Q: The target is a TonB-dependent receptor from Flavobacterium, possibly just one domain: MLKKTFATILFLLLCNTICAQESQKITLKEFIEQVKEKNESIKKADSVNVMINDLLTENHDEYKIDPKNISRMEILVIEPEKNTSGVKPSIIISTIIK

The starting binder is an antibody Fv: VH: QVQLKQSDAELVKPGASVKISCKASGYNLTKTAIHWVKQKPEQGLDWIGYILAKFDYRKYNEKFKDKVTLTADKSSSTASMHLNSLTSEDSAVYFCKRKYGDLTYWGQGTTLTVSS VL: DILMTQSHKFMSTSVGDRVSITCKASQDIYNLVAWYQQKPGRSPKVLIYSNNRRSTGVPDRFTGSGSGTDFTLTISNVQSEDLTDYFCQQYFSYTLTFGVGTKLELK

Where do they meet?

A: Every structure and outcome here is computed, not measured. Numbering runs sequentially along each chain. Heavy K31, T32, A33 and H35 hydrogen-bond to a target loop at D54 and L56, while heavy K31 and K54 form salt bridges with target E58. Heavy F55 lies against target N49, L56, I78, S90 and I92, and heavy Y57 against target L76 and I78. Light L32 meets target I96, and the light F92 backbone hydrogen-bonds to target R72. Each mutant is compared with the reference, the best design so far.

Q: Quick sanity check on light Y30T with light R53W: gain, loss, or wash?

A: A predicted wash. Light Y30 only grazes target K98, and neither the threonine nor either residue at light 53 holds a contact. The start remains the reference.

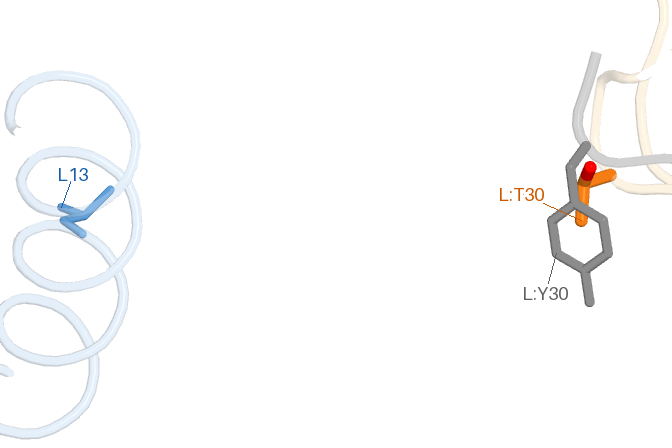
Light Y30T near target L13, with the old side chain gray, the new orange and the target blue. The close-ups each come from a single predicted structure, whose polar contacts are dashed; the text follows the consensus of the predictions, so the two can differ.

Q: Can I order heavy F55K, G101D and D102Y without worrying about losing binding?

A: No, predicted binding drops sharply, and the mutant cannot be placed reliably. Heavy G101 and D102 have little contact to lose, so I suspect the charge replacing heavy F55 in a largely hydrophobic patch.

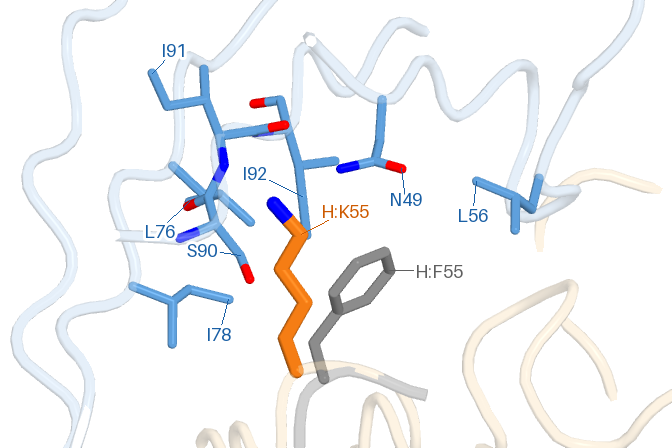
Heavy F55K overlaid on the reference pose, near target L56, I78 and I92.

Q: Does heavy K99R with light S93D give better affinity than the reference?

A: Yes, better predicted affinity, and both swaps carry forward. Light S93 has no steady partner, whereas aspartate forms a salt bridge with target R72. Heavy R99 rests on target N53, which lysine only brushes. Heavy Y100 also gains target L55, while light L32 loses target I96. The charge pair plausibly helps, but neither swap is isolated.

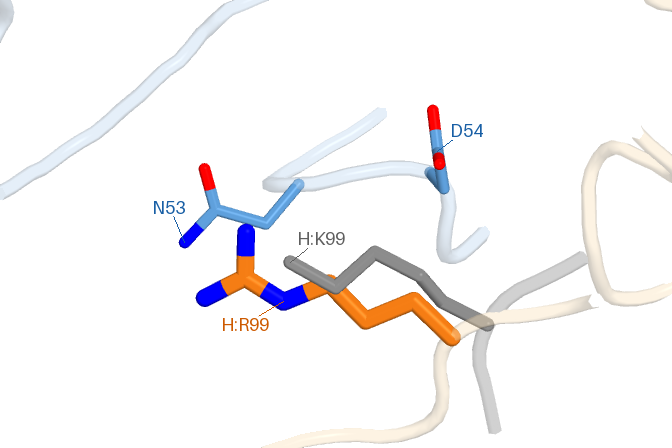
Heavy K99R beside target N53 and D54.

Q: Heavy F55K with G101D: gain, loss, or wash?

A: A large predicted loss, with no dependable pose. Heavy D102Y is therefore unnecessary for such a drop, and losing the phenyl ring's packing remains the likeliest cause.

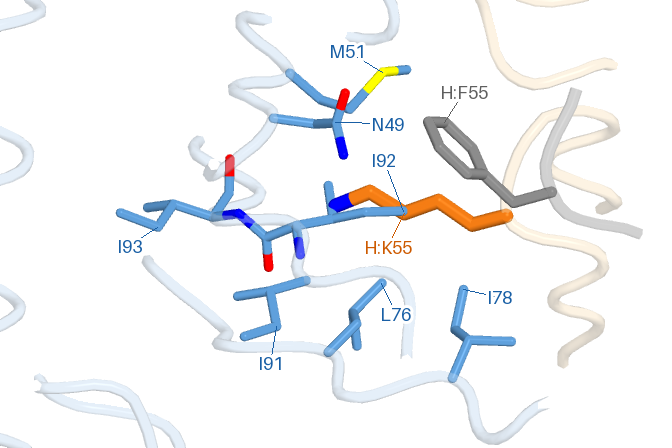
Heavy F55K overlaid on the reference pose, near target N49, I78 and I92.

Q: Can I make heavy K54R and light F92L without losing binding?

A: No, binding is expected to drop. Arginine keeps lysine's contacts with target L56 and E58. Light L92 keeps target S71 but loses R72, and light Y94 loses both its packing against target R72 and its hydrogen bond to target S94. That loosening may outweigh new heavy-chain contacts with target M51 and D54.

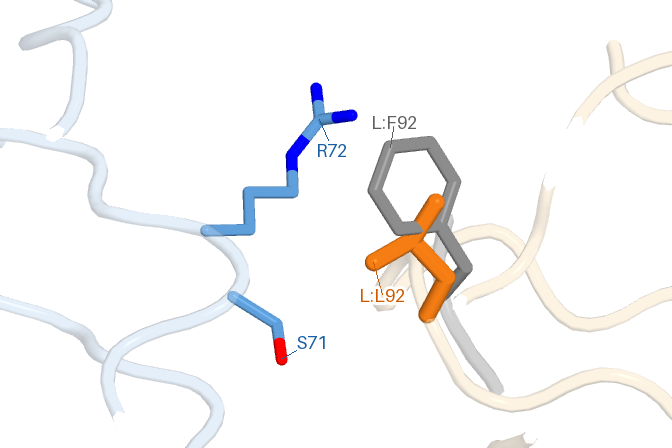
Light F92L beside target S71 and R72.

Q: Does heavy K54R with light L32Y improve affinity?

A: No, modelled affinity is far poorer. Heavy R54 again preserves the old contacts. Light L32 touches target K98, while tyrosine adds target S71, I96 and I97 and hydrogen-bonds to the target backbone. These richer contacts don't explain the loss.

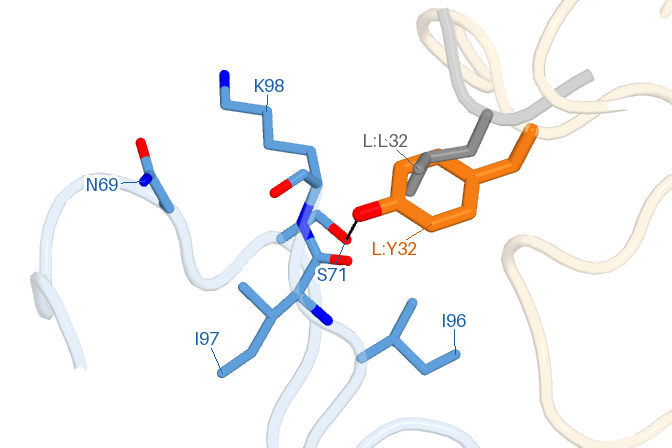
Light L32Y among target S71, I96, I97 and K98.

Q: Quick check on heavy R58G with light Y91I and Y94F: gain, loss, or wash?

A: A large predicted gain, and all three join the reference. Light F94 gives up tyrosine's hydrogen bond to the target S94 backbone, keeps packing against target R72, E74, S94 and I96, and adds M73 and T95. Light 91 only skims target I96 either way.

Heavy R58 has no steady partner, and glycine just brushes target T5. Removing the side chain may let the loop settle: the heavy D56 backbone now bonds to target T5, heavy Y57 reaches target A7, and heavy L52 meets target M51, though heavy K54 loses its salt bridge. No single swap can claim the credit.

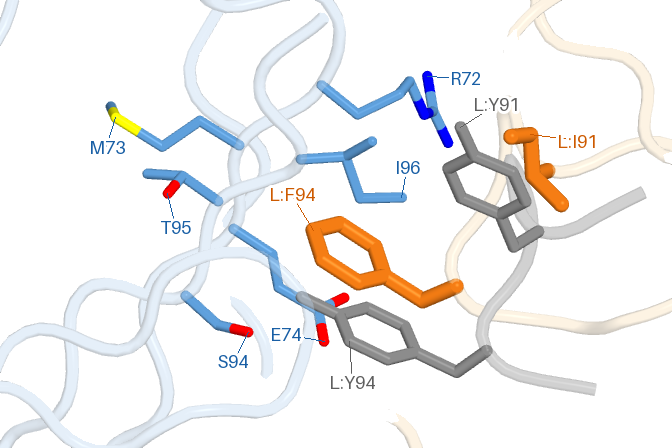
Light Y94F and Y91I with target R72, M73, E74, S94, T95 and I96.

Q: Can I order heavy G101D with light L32H and expect to keep binding?

A: Yes, binding is predicted to hold steady, so the reference stays. Histidine extends leucine's contact with target K98 to I96, I97 and a hydrogen bond with S71. Heavy D101 grazes target N53, where glycine has no partner. Again, extra contacts around light 32 bring no evident benefit.

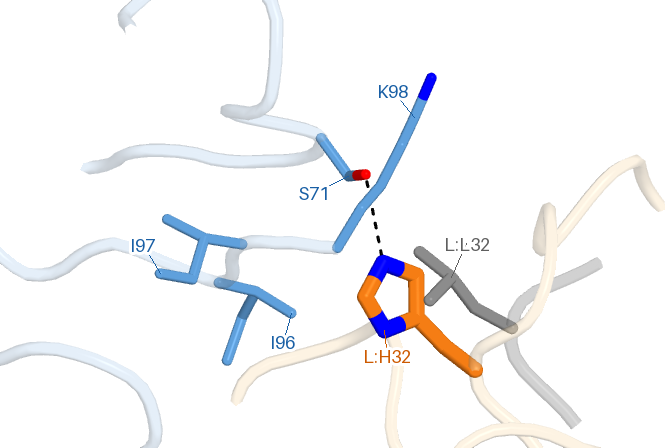
Light L32H among target S71, I96, I97 and K98.

Q: Do heavy F55K and Y100L with light L32H beat the reference on affinity?

A: No, predicted affinity is far poorer, with no trustworthy pose. The mutant removes both the heavy F55 ring and the heavy Y100 ring that covers target L55. Light L32H is tolerated in the previous mutant, which points toward the heavy swaps.

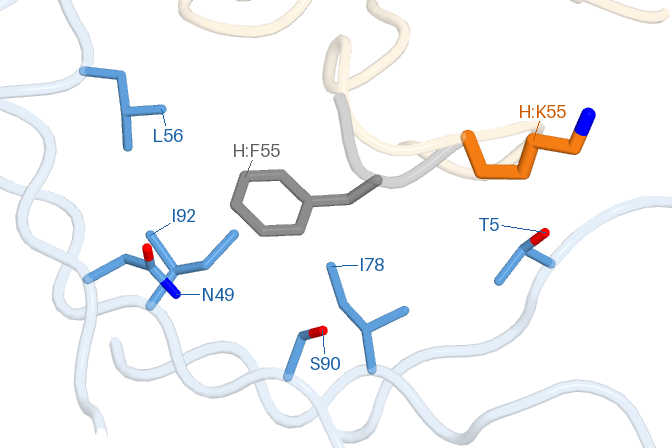
Heavy F55K overlaid on the reference pose, near target L56, I78, S90 and I92.

Q: Heavy L52V with F55K: gain, loss, or wash?

A: A large computed loss. Valine keeps leucine's contact with target M51. Lysine hydrogen-bonds to target N49 and still touches L56, but lets go of I78, S90 and I92. The binder shifts, losing contacts with target K4, T5 and A7. A polar bond seems a poor substitute for the ring's hydrophobic packing.

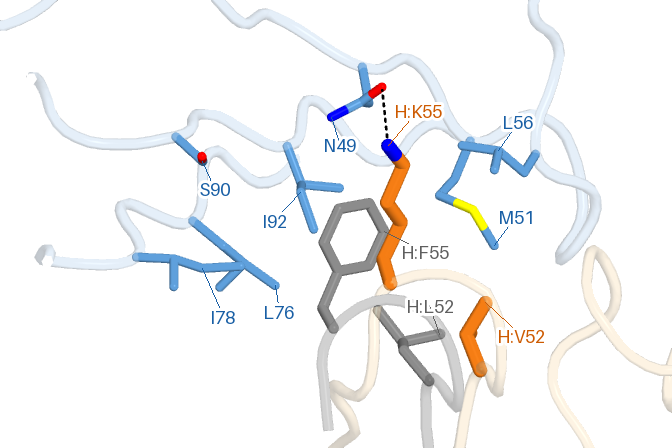
Heavy F55K and L52V with target N49, M51, L56, I78 and I92.

Q: Can I make heavy K54R and Y57R without sacrificing binding?

A: No, predicted binding falls steeply. Heavy 54 stays against target L56, but heavy R57 retains only I78 of tyrosine's target partners, losing A7 and L76. The pose moves, and the hydrogen bond to target T5 goes. This nonpolar surface probably suits a ring better than a charge.

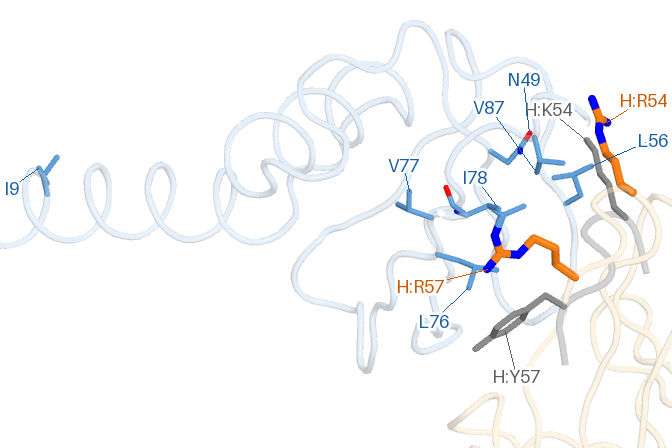
Heavy Y57R and K54R near target L56, L76 and I78.

Q: Does heavy H35A with F55D give better affinity?

A: No, far poorer predicted affinity, and the pose is uncertain. Alanine cannot make histidine's hydrogen bond to target D54, and aspartate brings charge to the patch around target I78 and I92. Either could hurt.

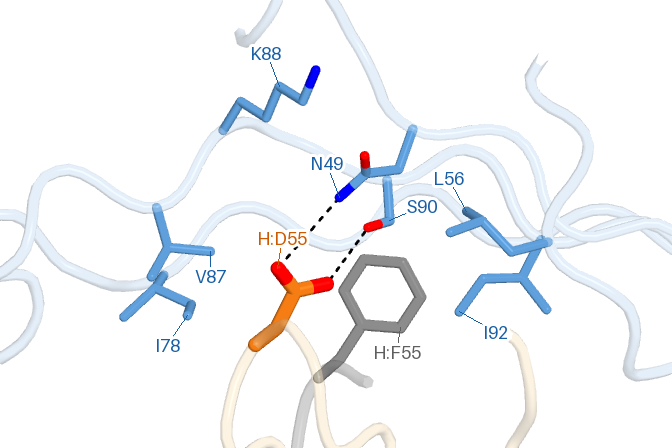
Heavy F55D near target N49, L56, I78 and I92.

Q: Sanity check on heavy G101D with D102Y: gain, loss, or wash?

A: A predicted wash, leaving the reference unchanged. Heavy 101 goes from no steady contact to brushing target N53, and heavy 102 stays unengaged. That tolerance further implicates heavy F55K in the earlier mutants sharing these swaps.

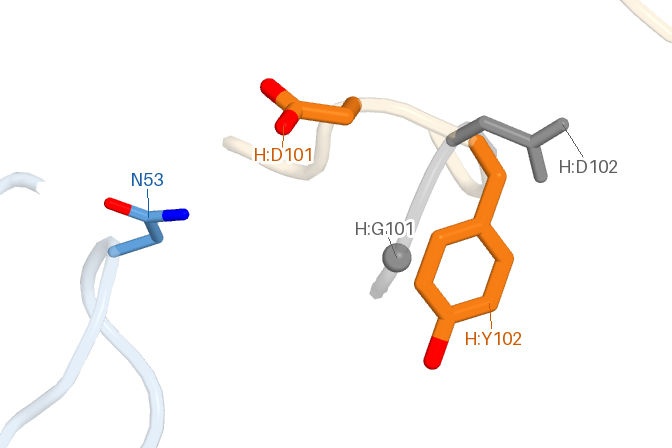
Heavy G101D and D102Y near target N53, with the reference overlaid on the mutant's pose.

Q: Can I order heavy Y57D with G58L without risking binding?

A: No, binding is expected to fall sharply, and no reliable pose emerges. Aspartate is presumably a poor match for target A7, L76 and I78, which tyrosine covers. Leucine may also crowd the spot where glycine approaches target T5.

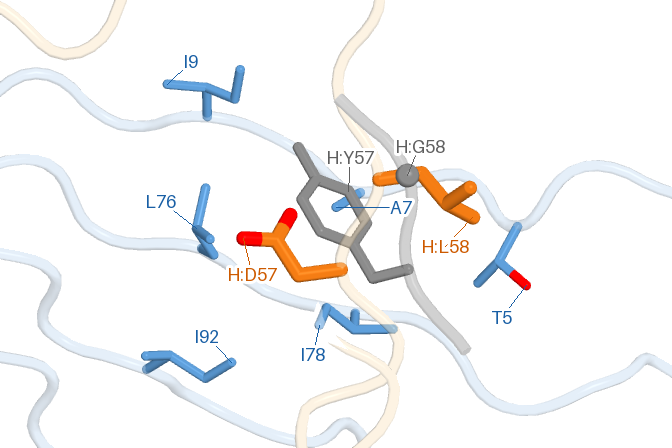
Heavy Y57D and G58L overlaid on the reference pose, near target T5, A7, L76 and I78.

Q: Do heavy F55K and G101D with light Y30K improve affinity?

A: No, computed affinity is far poorer. Heavy K55 reaches target I78 and I92 but loses N49, L56 and S90. Heavy D101 and light K30, at previously unengaged positions, merely graze target L55 and S71, respectively. Lysine again seems unable to cover the ring's whole patch.

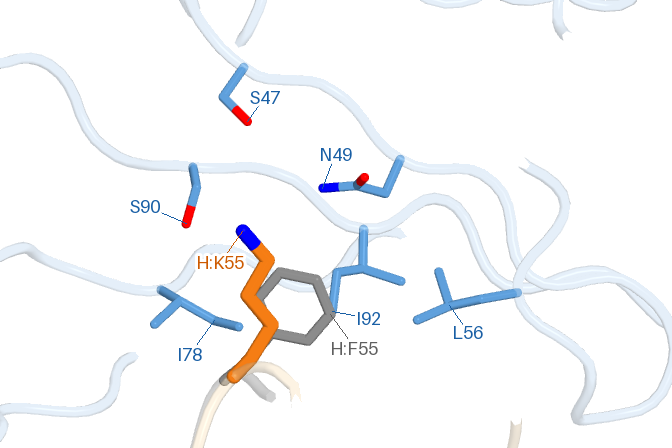
Heavy F55K among target N49, L56, I78, S90 and I92.

Q: Heavy Y100T with light F92I: gain, loss, or wash?

A: A wash in the predictions, so neither is kept. Threonine retains tyrosine's contact with target L55, and isoleucine retains phenylalanine's with target S71 and R72, unlike the earlier leucine. Neither position appears to require a ring.

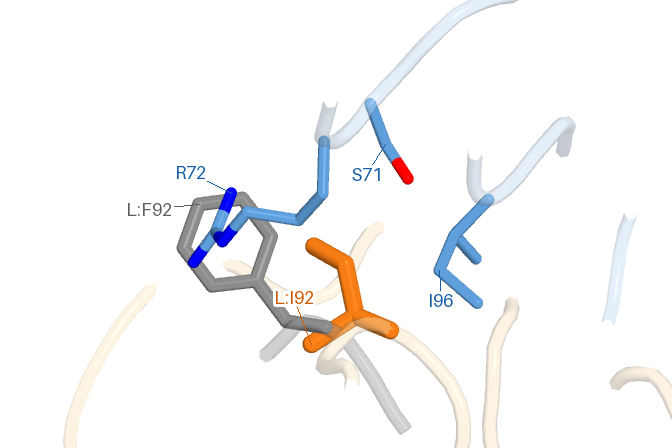
Light F92I beside target S71, R72 and I96.

Q: Which design comes out best overall?

A: The one carrying heavy R58G and K99R with light Y91I, S93D and Y94F. It is predicted to bind far better than the start, in a confident pose that also sets the heavy framework against target L2 and K4. Its sequence is: VH: QVQLKQSDAELVKPGASVKISCKASGYNLTKTAIHWVKQKPEQGLDWIGYILAKFDYGKYNEKFKDKVTLTADKSSSTASMHLNSLTSEDSAVYFCKRRYGDLTYWGQGTTLTVSS VL: DILMTQSHKFMSTSVGDRVSITCKASQDIYNLVAWYQQKPGRSPKVLIYSNNRRSTGVPDRFTGSGSGTDFTLTISNVQSEDLTDYFCQQIFDFTLTFGVGTKLELK

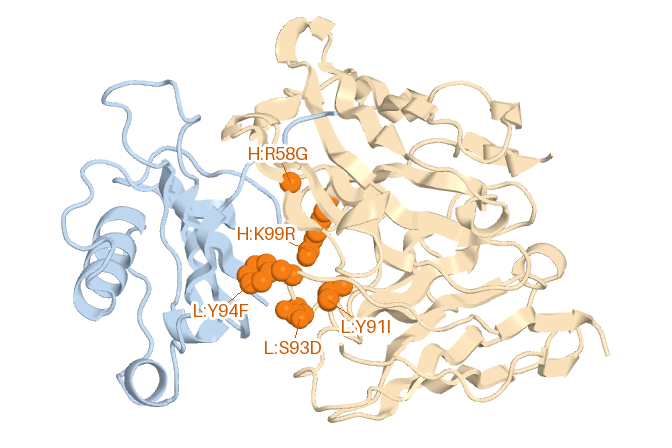
The final complex, with the target pale blue, the binder pale orange and changed side chains as orange spheres.

Q: What does this target want from a binder?

A: The predictions favor aromatic rings at heavy 55 and 57, covering the hydrophobic surface around target L76, I78 and I92, with heavy K31, A33 and H35 holding the target's D54 to E58 loop. They favor heavy R99 together with an acidic light 93 facing target R72, and, as a set, heavy G58, light I91 and a nonpolar ring at light 94. Heavy 100 to 102 tolerate the swaps tried, while light 92 seems best kept in reach of target R72.

Above all, they argue against charge at heavy 55 or 57. Heavy K54R and light L32Y appear only in losing mutants, though neither is isolated, and extra contacts alone do not ensure better predicted binding.